Reading a minibinder interface, edit by edit

A tyrosine sits on a loop of the target, a pyridoxamine 5'-phosphate oxidase family protein from Desulfobulbaceae. The site around it combines strands rich in small and hydrophobic residues with loops bearing several charges. The binder is a 77-residue miniprotein. Every structure and outcome here comes from prediction, and none from measurement.

Target sequence: MQLEQYFATTKGTGVFATCDGKGEVNTAIYGRPHVQSRDEVVFIMLDRRSHANLADNPHACYLFLEEGKAYQGVRLYLTFLDESTDQERIRAMSRRPKRPDEGEQERKFLVRFRVDKALNLLGGERKELE

Starting binder: GSSSSFSLTFPADAFAKFDLSKLKGKSLQEANQILARAFAEAYRAAGKKVTKVNTEPEANEDDPDFTEEAFEKAFRS

This is the structural model for those sequences.
Amino acid sequence: MQLEQYFATTKGTGVFATCDGKGEVNTAIYGRPHVQSRDEVVFIMLDRRSHANLADNPHACYLFLEEGKAYQGVRLYLTFLDESTDQERIRAMSRRPKRPDEGEQERKFLVRFRVDKALNLLGGERKELE
Amino acid sequence: GSSSSFSLTFPADAFAKFDLSKLKGKSLQEANQILARAFAEAYRAAGKKVTKVNTEPEANEDDPDFTEEAFEKAFRS
């Protein structure tokens, strides 16, 4: 099963882990990425520590825990590629329905990553997520 | 090829030894803290210095299936 089909058909919760260049580890609760291709994903990120850390350290790990299946899921090892602040594109891609009035939202970034490895939550490499 | 040499990666088996049963009965915020410590431990086991561990509540609002109920279902026994 390819990553695109996996995340399209599998619900769950994720943790996005980053570290800056000085050894500060940060984790944040993140929903599913948007899969662009076999080895590229995009996250919509706020301008918080996870996003800021990518300037010092382009590597991240996303741990995904499948709903209803204890100890099942995937780990994605990621490398930052580039980002966009095109708010129209971000809105069009977002899975979340608009809310009528949250005021002007916090600035969002469309952050693109290469998927270096996809592993089972427990155990080894999972090259055939197809 | 930047002016920086700070590129660091997590080891491939970083969570192989992490006991995910510790997430049972935890709120989403508690689970995030537990996972942050687990990442820090894995980072240290890979020989990297950890100076601080931070967590952020809900930093990605993009997924309508991302709810506390969905998280709790994943970890109920």
């Amino acid at each position: 099963m390819q990553l695109e089909q996996y995340f399209a058909t599998t619900k769950g919760t994720g943790v996005f882990a980053t570290c800056d260049g000085k050894g500060e580890v940060n984790t944040a609760i993140y929903g599913r990425p948007h899969v662009q291709s076999r080895d590229e994903v995009v996250f919509i990120m706020l301008d918080r520590r996870s996003h800021a850390n990518l300037a010092d350290n382009p590597h991240a790990c996303y741990l995904f825990l499948e709903e209803g299946k204890a100890y099942q899921g995937v780990r994605l090892y990621l490398t930052f590629l580039d980002e966009s602040t095109d708010q129209e594109r971000i809105r069009a891609m977002s899975r979340r329905p608009k809310r009528p009035d949250e005021g002007e939202q916090e600035r969002k970034f469309l952050v693109r990553f290469r998927v270096d490895k996809a592993l089972n939550l427990l155990g080894g490499e999972r090259k055939e997520l197809e | 090829g930047s002016s920086s040499s700070f590129s660091l990666t997590f080891p491939a088996d970083a969570f192989a030894k992490f006991d995910l049963s510790k997430l049972k009965g935890k709120s989403l915020q508690e689970a995030n803290q537990i996972l942050a410590r687990a990442f820090a431990e894995a980072y240290r086991a890979a020989g990297k210095k950890v100076t601080k561990v931070n967590t952020e509540p809900e930093a990605n609002e993009d997924d309508p299936d991302f709810t506390e109920e969905a998280f709790e279902k994943a970890f109920r026994s």

All edits are to the binder. Each mutant is made from, and compared with, the current lead, meaning the best design so far.

Can N32->L with A74->S be regarded as beneficial for engaging the target?

Prediction: No, the pair is detrimental. In binder helix 2, N32 hydrogen-bonds to target T27, whereas leucine only rests against target V15 and I29. S74, in helix 3, gains bonds to the backbone of target E66 and G68. Either edit could be responsible.

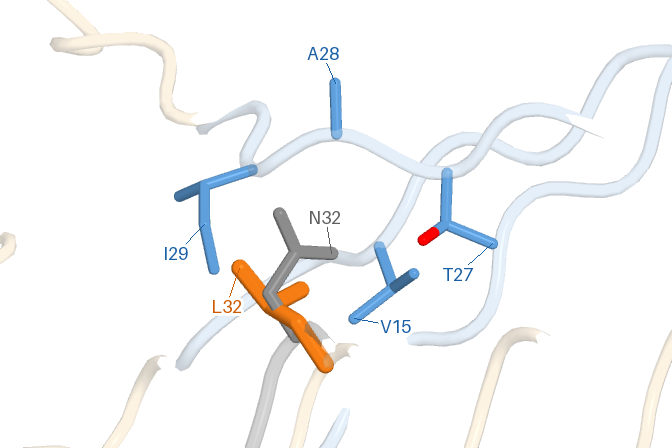
N32->L, with the old side chain gray, the new one orange, and target V15, T27, A28 and I29 blue. The close-ups each come from a single predicted structure, whose polar contacts are dashed; the text goes by what most predictions agree on, which may be fewer bonds.

What is the net effect on binding of N32->Q?

Prediction: Essentially none, and the current lead stays. Glutamine still hydrogen-bonds to target T27 and touches I29, suggesting that either amide suits this spot.

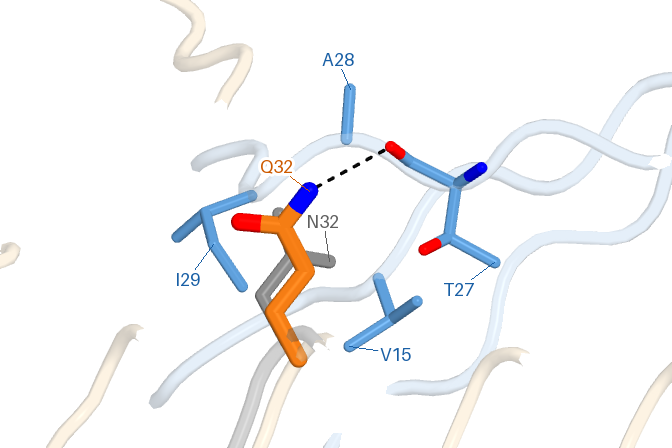
N32->Q beside target V15, T27, A28 and I29.

Would you expect A70->S with F75->Y to destabilise the complex?

Prediction: No, it is likely stabilised, and both edits are carried forward. Binder S70, in helix 3, adds a hydrogen bond to target E67. The ring at loop position 75 shifts from target L65 to target A70 and Y71, bonding to the Y71 backbone. Either new hydroxyl may help.

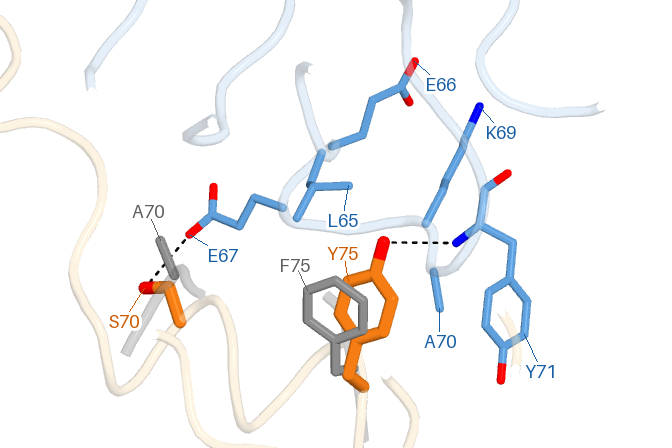
F75->Y and A70->S near target L65, E67, A70 and Y71.

Would you keep or drop the mutant with Y75->F and R76->K?

Prediction: Drop it; binding suffers. Phenylalanine touches target L65 and Y71 but cannot make tyrosine's hydrogen bond. Neither residue at binder position 76 holds a lasting contact, so the missing hydroxyl is the likelier cause.

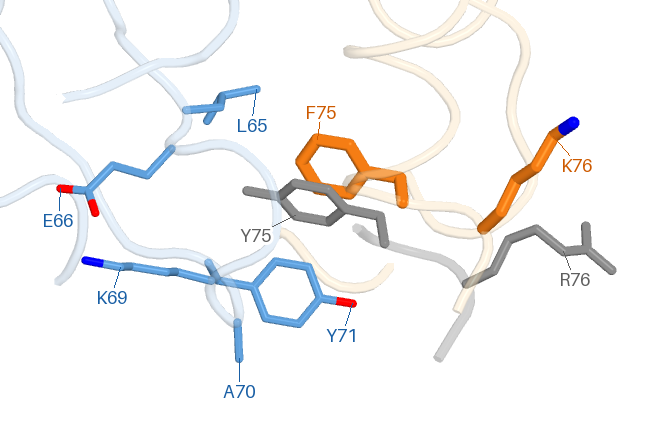
Y75->F and R76->K with target L65, A70 and Y71.

Can F39->R be regarded as beneficial?

Prediction: No, it is highly detrimental. From helix 2, F39 covers target A17, T27, C61 and L63. The mutant cannot be placed reliably on the target, plausibly because this largely nonpolar patch cannot accommodate a charge.

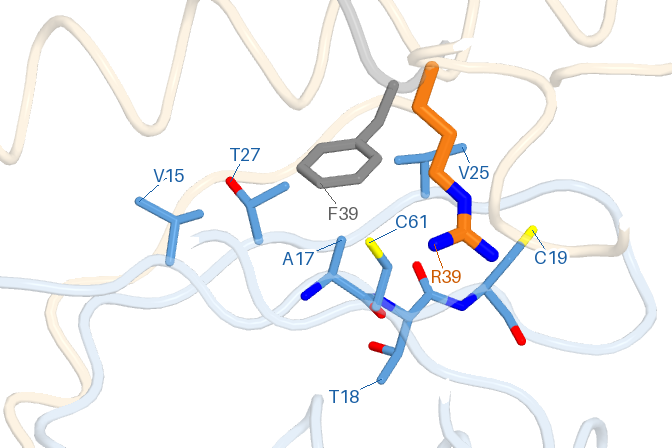
F39->R among target V15, A17, T27 and C61.

What is the net effect of giving the current lead A74->L?

Prediction: A net loss in binding. Alanine only grazes target E66, E67 and A70, while leucine presses against E67. Binder L35, Y43 and N54 lose contacts elsewhere, so the bulk may shift the binder.

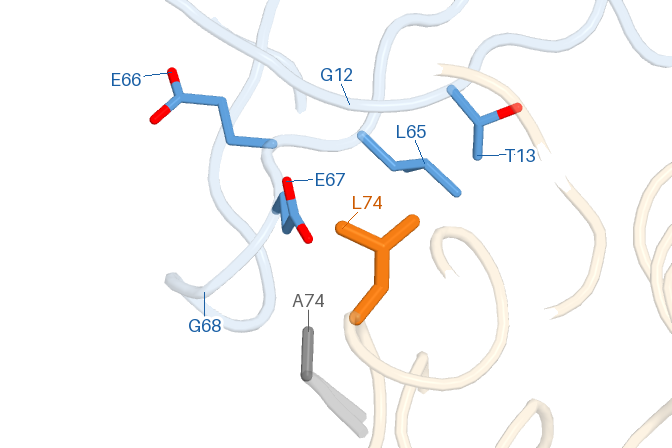
A74->L beside target L65, E66, E67 and G68.

Would you expect L28->Y to destabilise the complex?

Prediction: Yes, and severely. L28, in helix 2, fits against target T13 and I29, but tyrosine finds no lasting partner. Its ring is probably too large for the space.

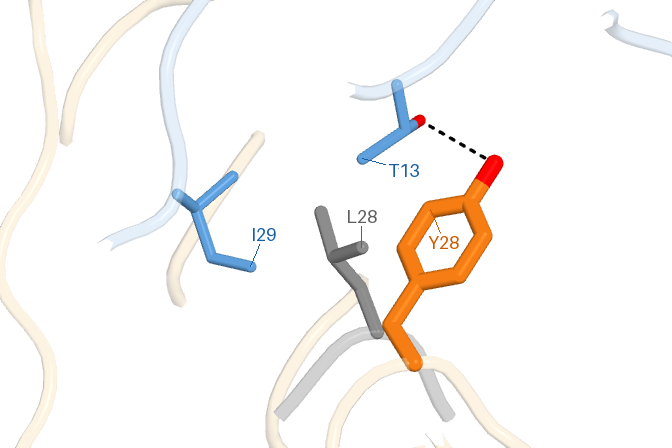
L28->Y with target T13 and I29.

Would you keep or drop the mutant with L20->Y and Y75->F?

Prediction: Either way; binding hardly shifts, and the current lead stays. At loop position 20, tyrosine retains leucine's contacts with target Y71, L121 and L122 and adds L65. Binder F75 loses the bond to the target Y71 backbone. A gain and a loss may be cancelling.

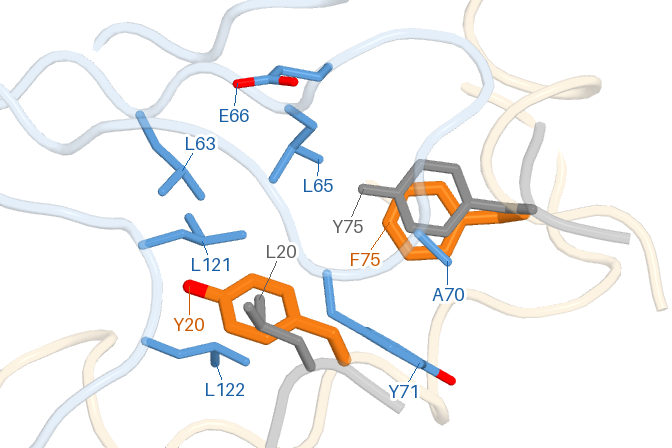
L20->Y and Y75->F near target L65, Y71, L121 and L122.

Can E56->W be regarded as beneficial?

Prediction: No, it is strongly detrimental. Binder loop residue E56 pairs backbone to backbone with target T27 and lies against R49. Tryptophan merely brushes T27. A bulky neutral ring may disrupt the pairing and suit the nearby arginine less well than an acid does.

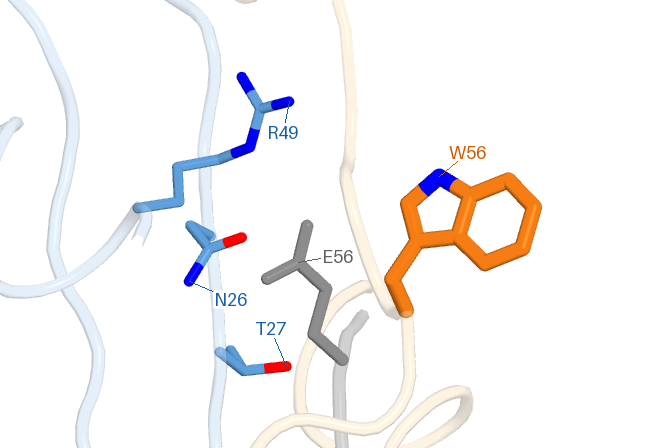
E56->W beside target N26, T27 and R49.

What is the net effect of A12->P with F66->L?

Prediction: A net gain in binding, and both loop edits are carried forward. F66 touches target G12 and T13, whereas leucine reaches T13, I29 and Y30, perhaps fitting more snugly. Binder P12 keeps the backbone bond to target R75 and may stiffen its loop. The credit cannot be divided.

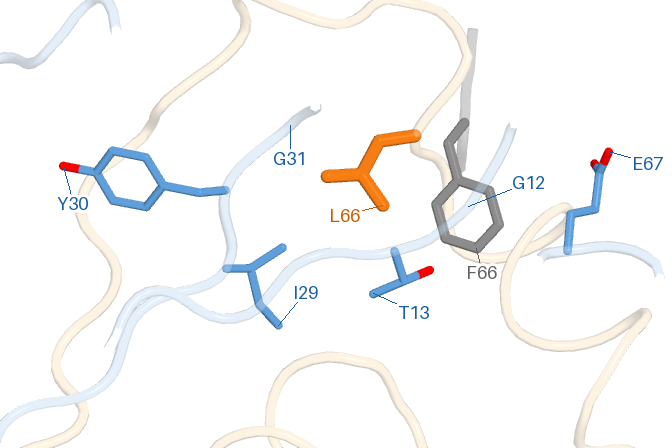
F66->L among target G12, T13, I29 and Y30.

Would you expect L20->Y alone to destabilise the complex?

Prediction: No, it is likely stabilised, and this mutant becomes the current lead. Tyrosine keeps target Y71, L121 and L122 and extends to L63 and L65, apparently covering more of this leucine-rich surface. This fits the idea that Y75->F masks the benefit in the earlier pairing.

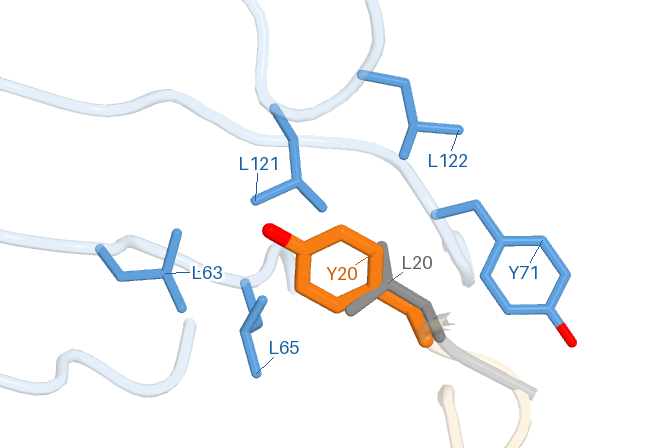
L20->Y with target L63, L65, Y71, L121 and L122.

Would you keep or drop the mutant with F18->Q and N54->I?

Prediction: Drop it; binding suffers. Loop position 18 only skims target L122 with either residue. At loop position 54, isoleucine maintains backbone pairing but loses the hydrogen bond to target N26. That polar contact may matter, though neither edit is tested alone.

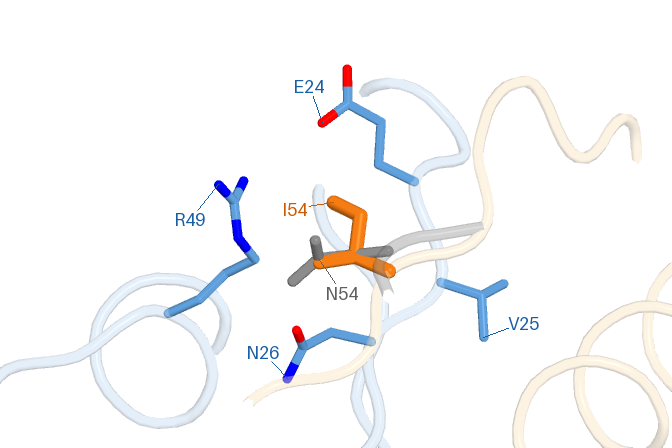
N54->I beside target E24, V25, N26 and R49.

Can S21->V with Y75->L be regarded as beneficial?

Prediction: No, the pair is detrimental. Loop position 21 touches target Y71 either way. Leucine at 75 gives up target L65, A70 and the bond to the Y71 backbone, which seems the more probable cause.

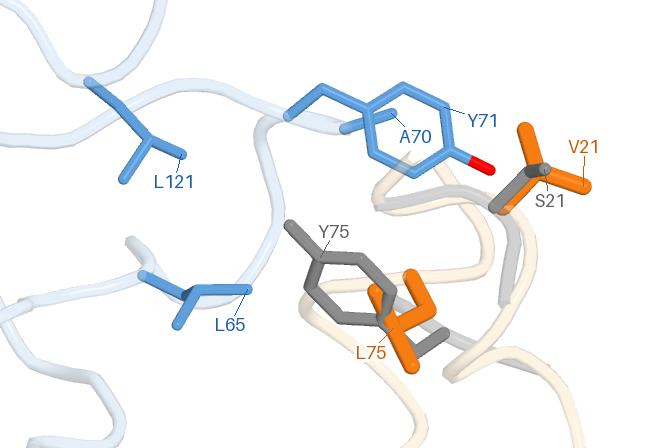
Y75->L and S21->V near target L65, A70, Y71 and L121.

What is the net effect of Y75->F by itself?

Prediction: A net loss in binding. The ring still meets target L65 and Y71, but the contact with target A70 and the bond to the Y71 backbone disappear. This mutant isolates the hydroxyl, which probably anchors the ring.

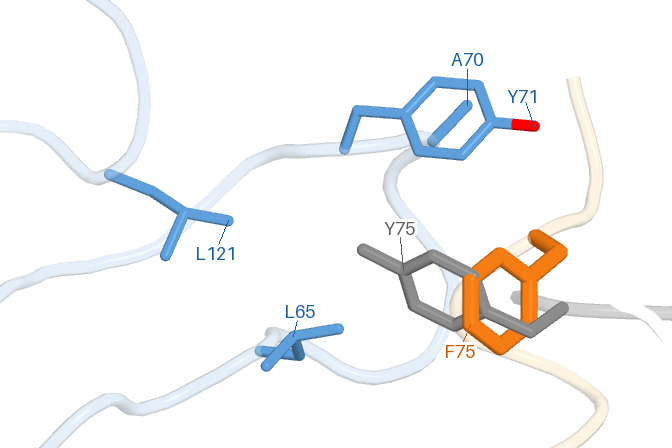
Y75->F near target L65, A70, Y71 and L121.

Would you expect N60->P with L66->F to destabilise the complex?

Prediction: Yes, greatly. Binder loop residue N60 hydrogen-bonds to the backbone of target I29, G31 and I44. Proline, lacking both a backbone NH and a side-chain amide, keeps only the contact with target Y30. Binder F66 retains target I29 but loses T13 and Y30. Both edits may contribute.

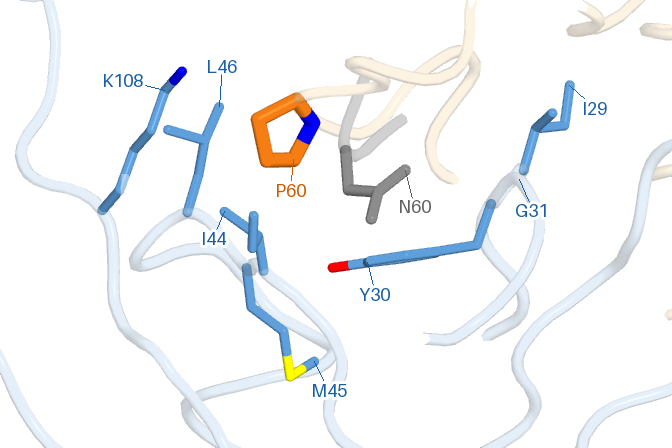
N60->P among target I29, Y30, G31 and I44.

Would you keep or drop the mutant with K52->T and A74->I?

Prediction: Drop it; binding suffers badly. Threonine preserves the backbone pairing of loop position 52 with target G23 and V25. A74 nestles against target G68 and A70, while isoleucine meets L65, E66 and E67. Crowding would fit the A74->L result, although K52->T may share the blame.

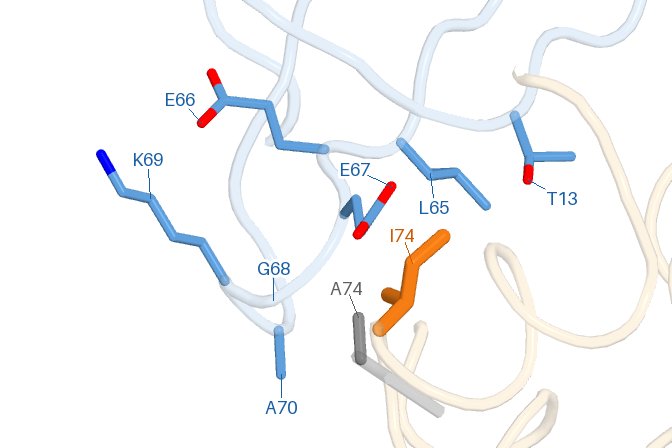
A74->I beside target L65, E66, E67, G68 and A70.

Can F10->K be regarded as beneficial?

Prediction: No, it is inconsequential, and is not carried forward. Loop residue F10 lies across target A17, T18, A60, C61 and Y77, and lysine holds none of them. A new salt bridge from binder D13 to target R75 may compensate, but the contacts do not readily explain this tolerance.

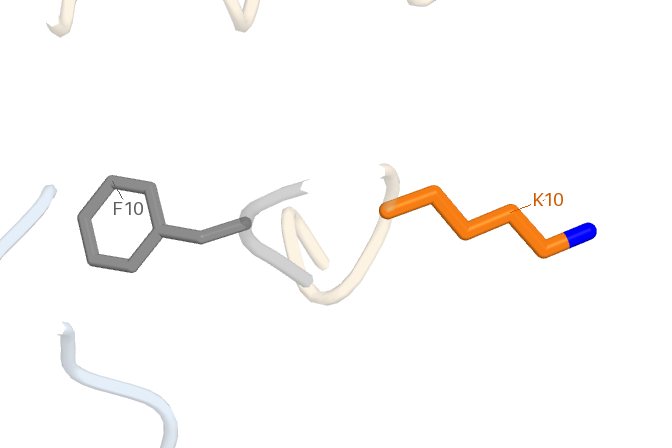
F10->K, with the old binder laid onto the new pose and no target residue near enough to draw.

What is the net effect of D62->T?

Prediction: A net loss in binding. Loop residue D62 hydrogen-bonds to target H34 and S94 and forms a salt bridge with R95. Threonine makes only glancing contact with target R96, suggesting that this polar niche favors a carboxylate.

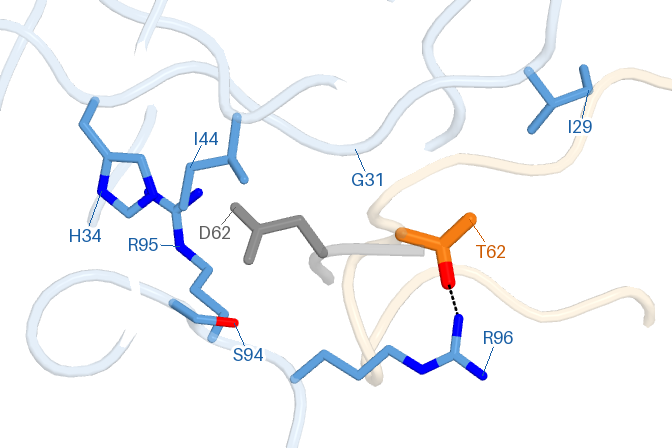
D62->T among target H34, I44, S94, R95 and R96.

Would you expect K49->E with E61->D to destabilise the complex?

Prediction: No, stability likely stays about the same, and the current lead is unchanged. Before and after, these loop positions scarcely reach target G23 and R96, respectively, which may be why even a charge reversal matters little.

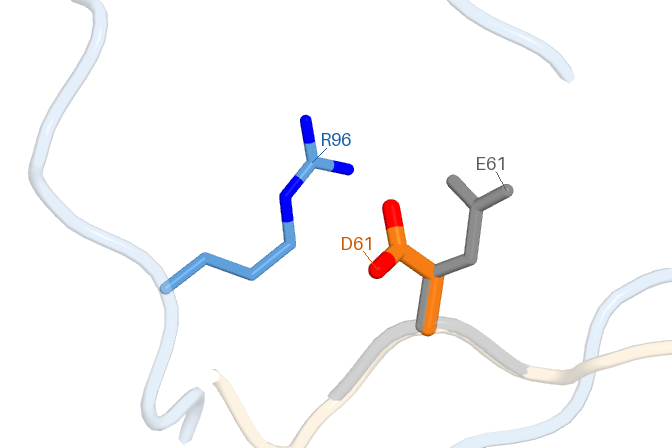
E61->D near target R96.

The best design overall carries A12->P, L20->Y, F66->L, A70->S and F75->Y. Its interface is modelled with confidence, and it is predicted to bind far better than the starting binder.

Final binder: GSSSSFSLTFPPDAFAKFDYSKLKGKSLQEANQILARAFAEAYRAAGKKVTKVNTEPEANEDDPDLTEESFEKAYRS

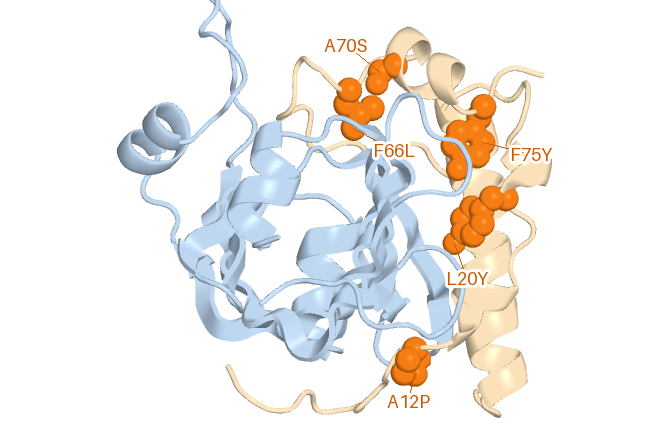
The whole final complex, with the target pale blue, the binder pale orange and side chains that differ from the start as orange spheres.

On the target's nonpolar surfaces, the predictions favor tyrosine at binder position 20 over the leucine-rich patch, phenylalanine at 39 and leucine at 28. They also favor tyrosine at 75, whose hydroxyl reaches the target Y71 backbone. Binder P12 and L66 are favored as a pair, and S70 is supported only alongside Y75.

For polar contacts, the predictions favor binder D62 facing target H34, S94 and R95, and keeping binder E56. Less directly, they favor amides at binder positions 32, 54 and 60, bonding to target T27, N26 and the backbone around G31, respectively.

They disfavor arginine at binder position 39, large rings at 28 and 56, bulky replacements for alanine at 74, removal of the hydroxyl at 75 or the carboxylate at 62, and probably proline at 60.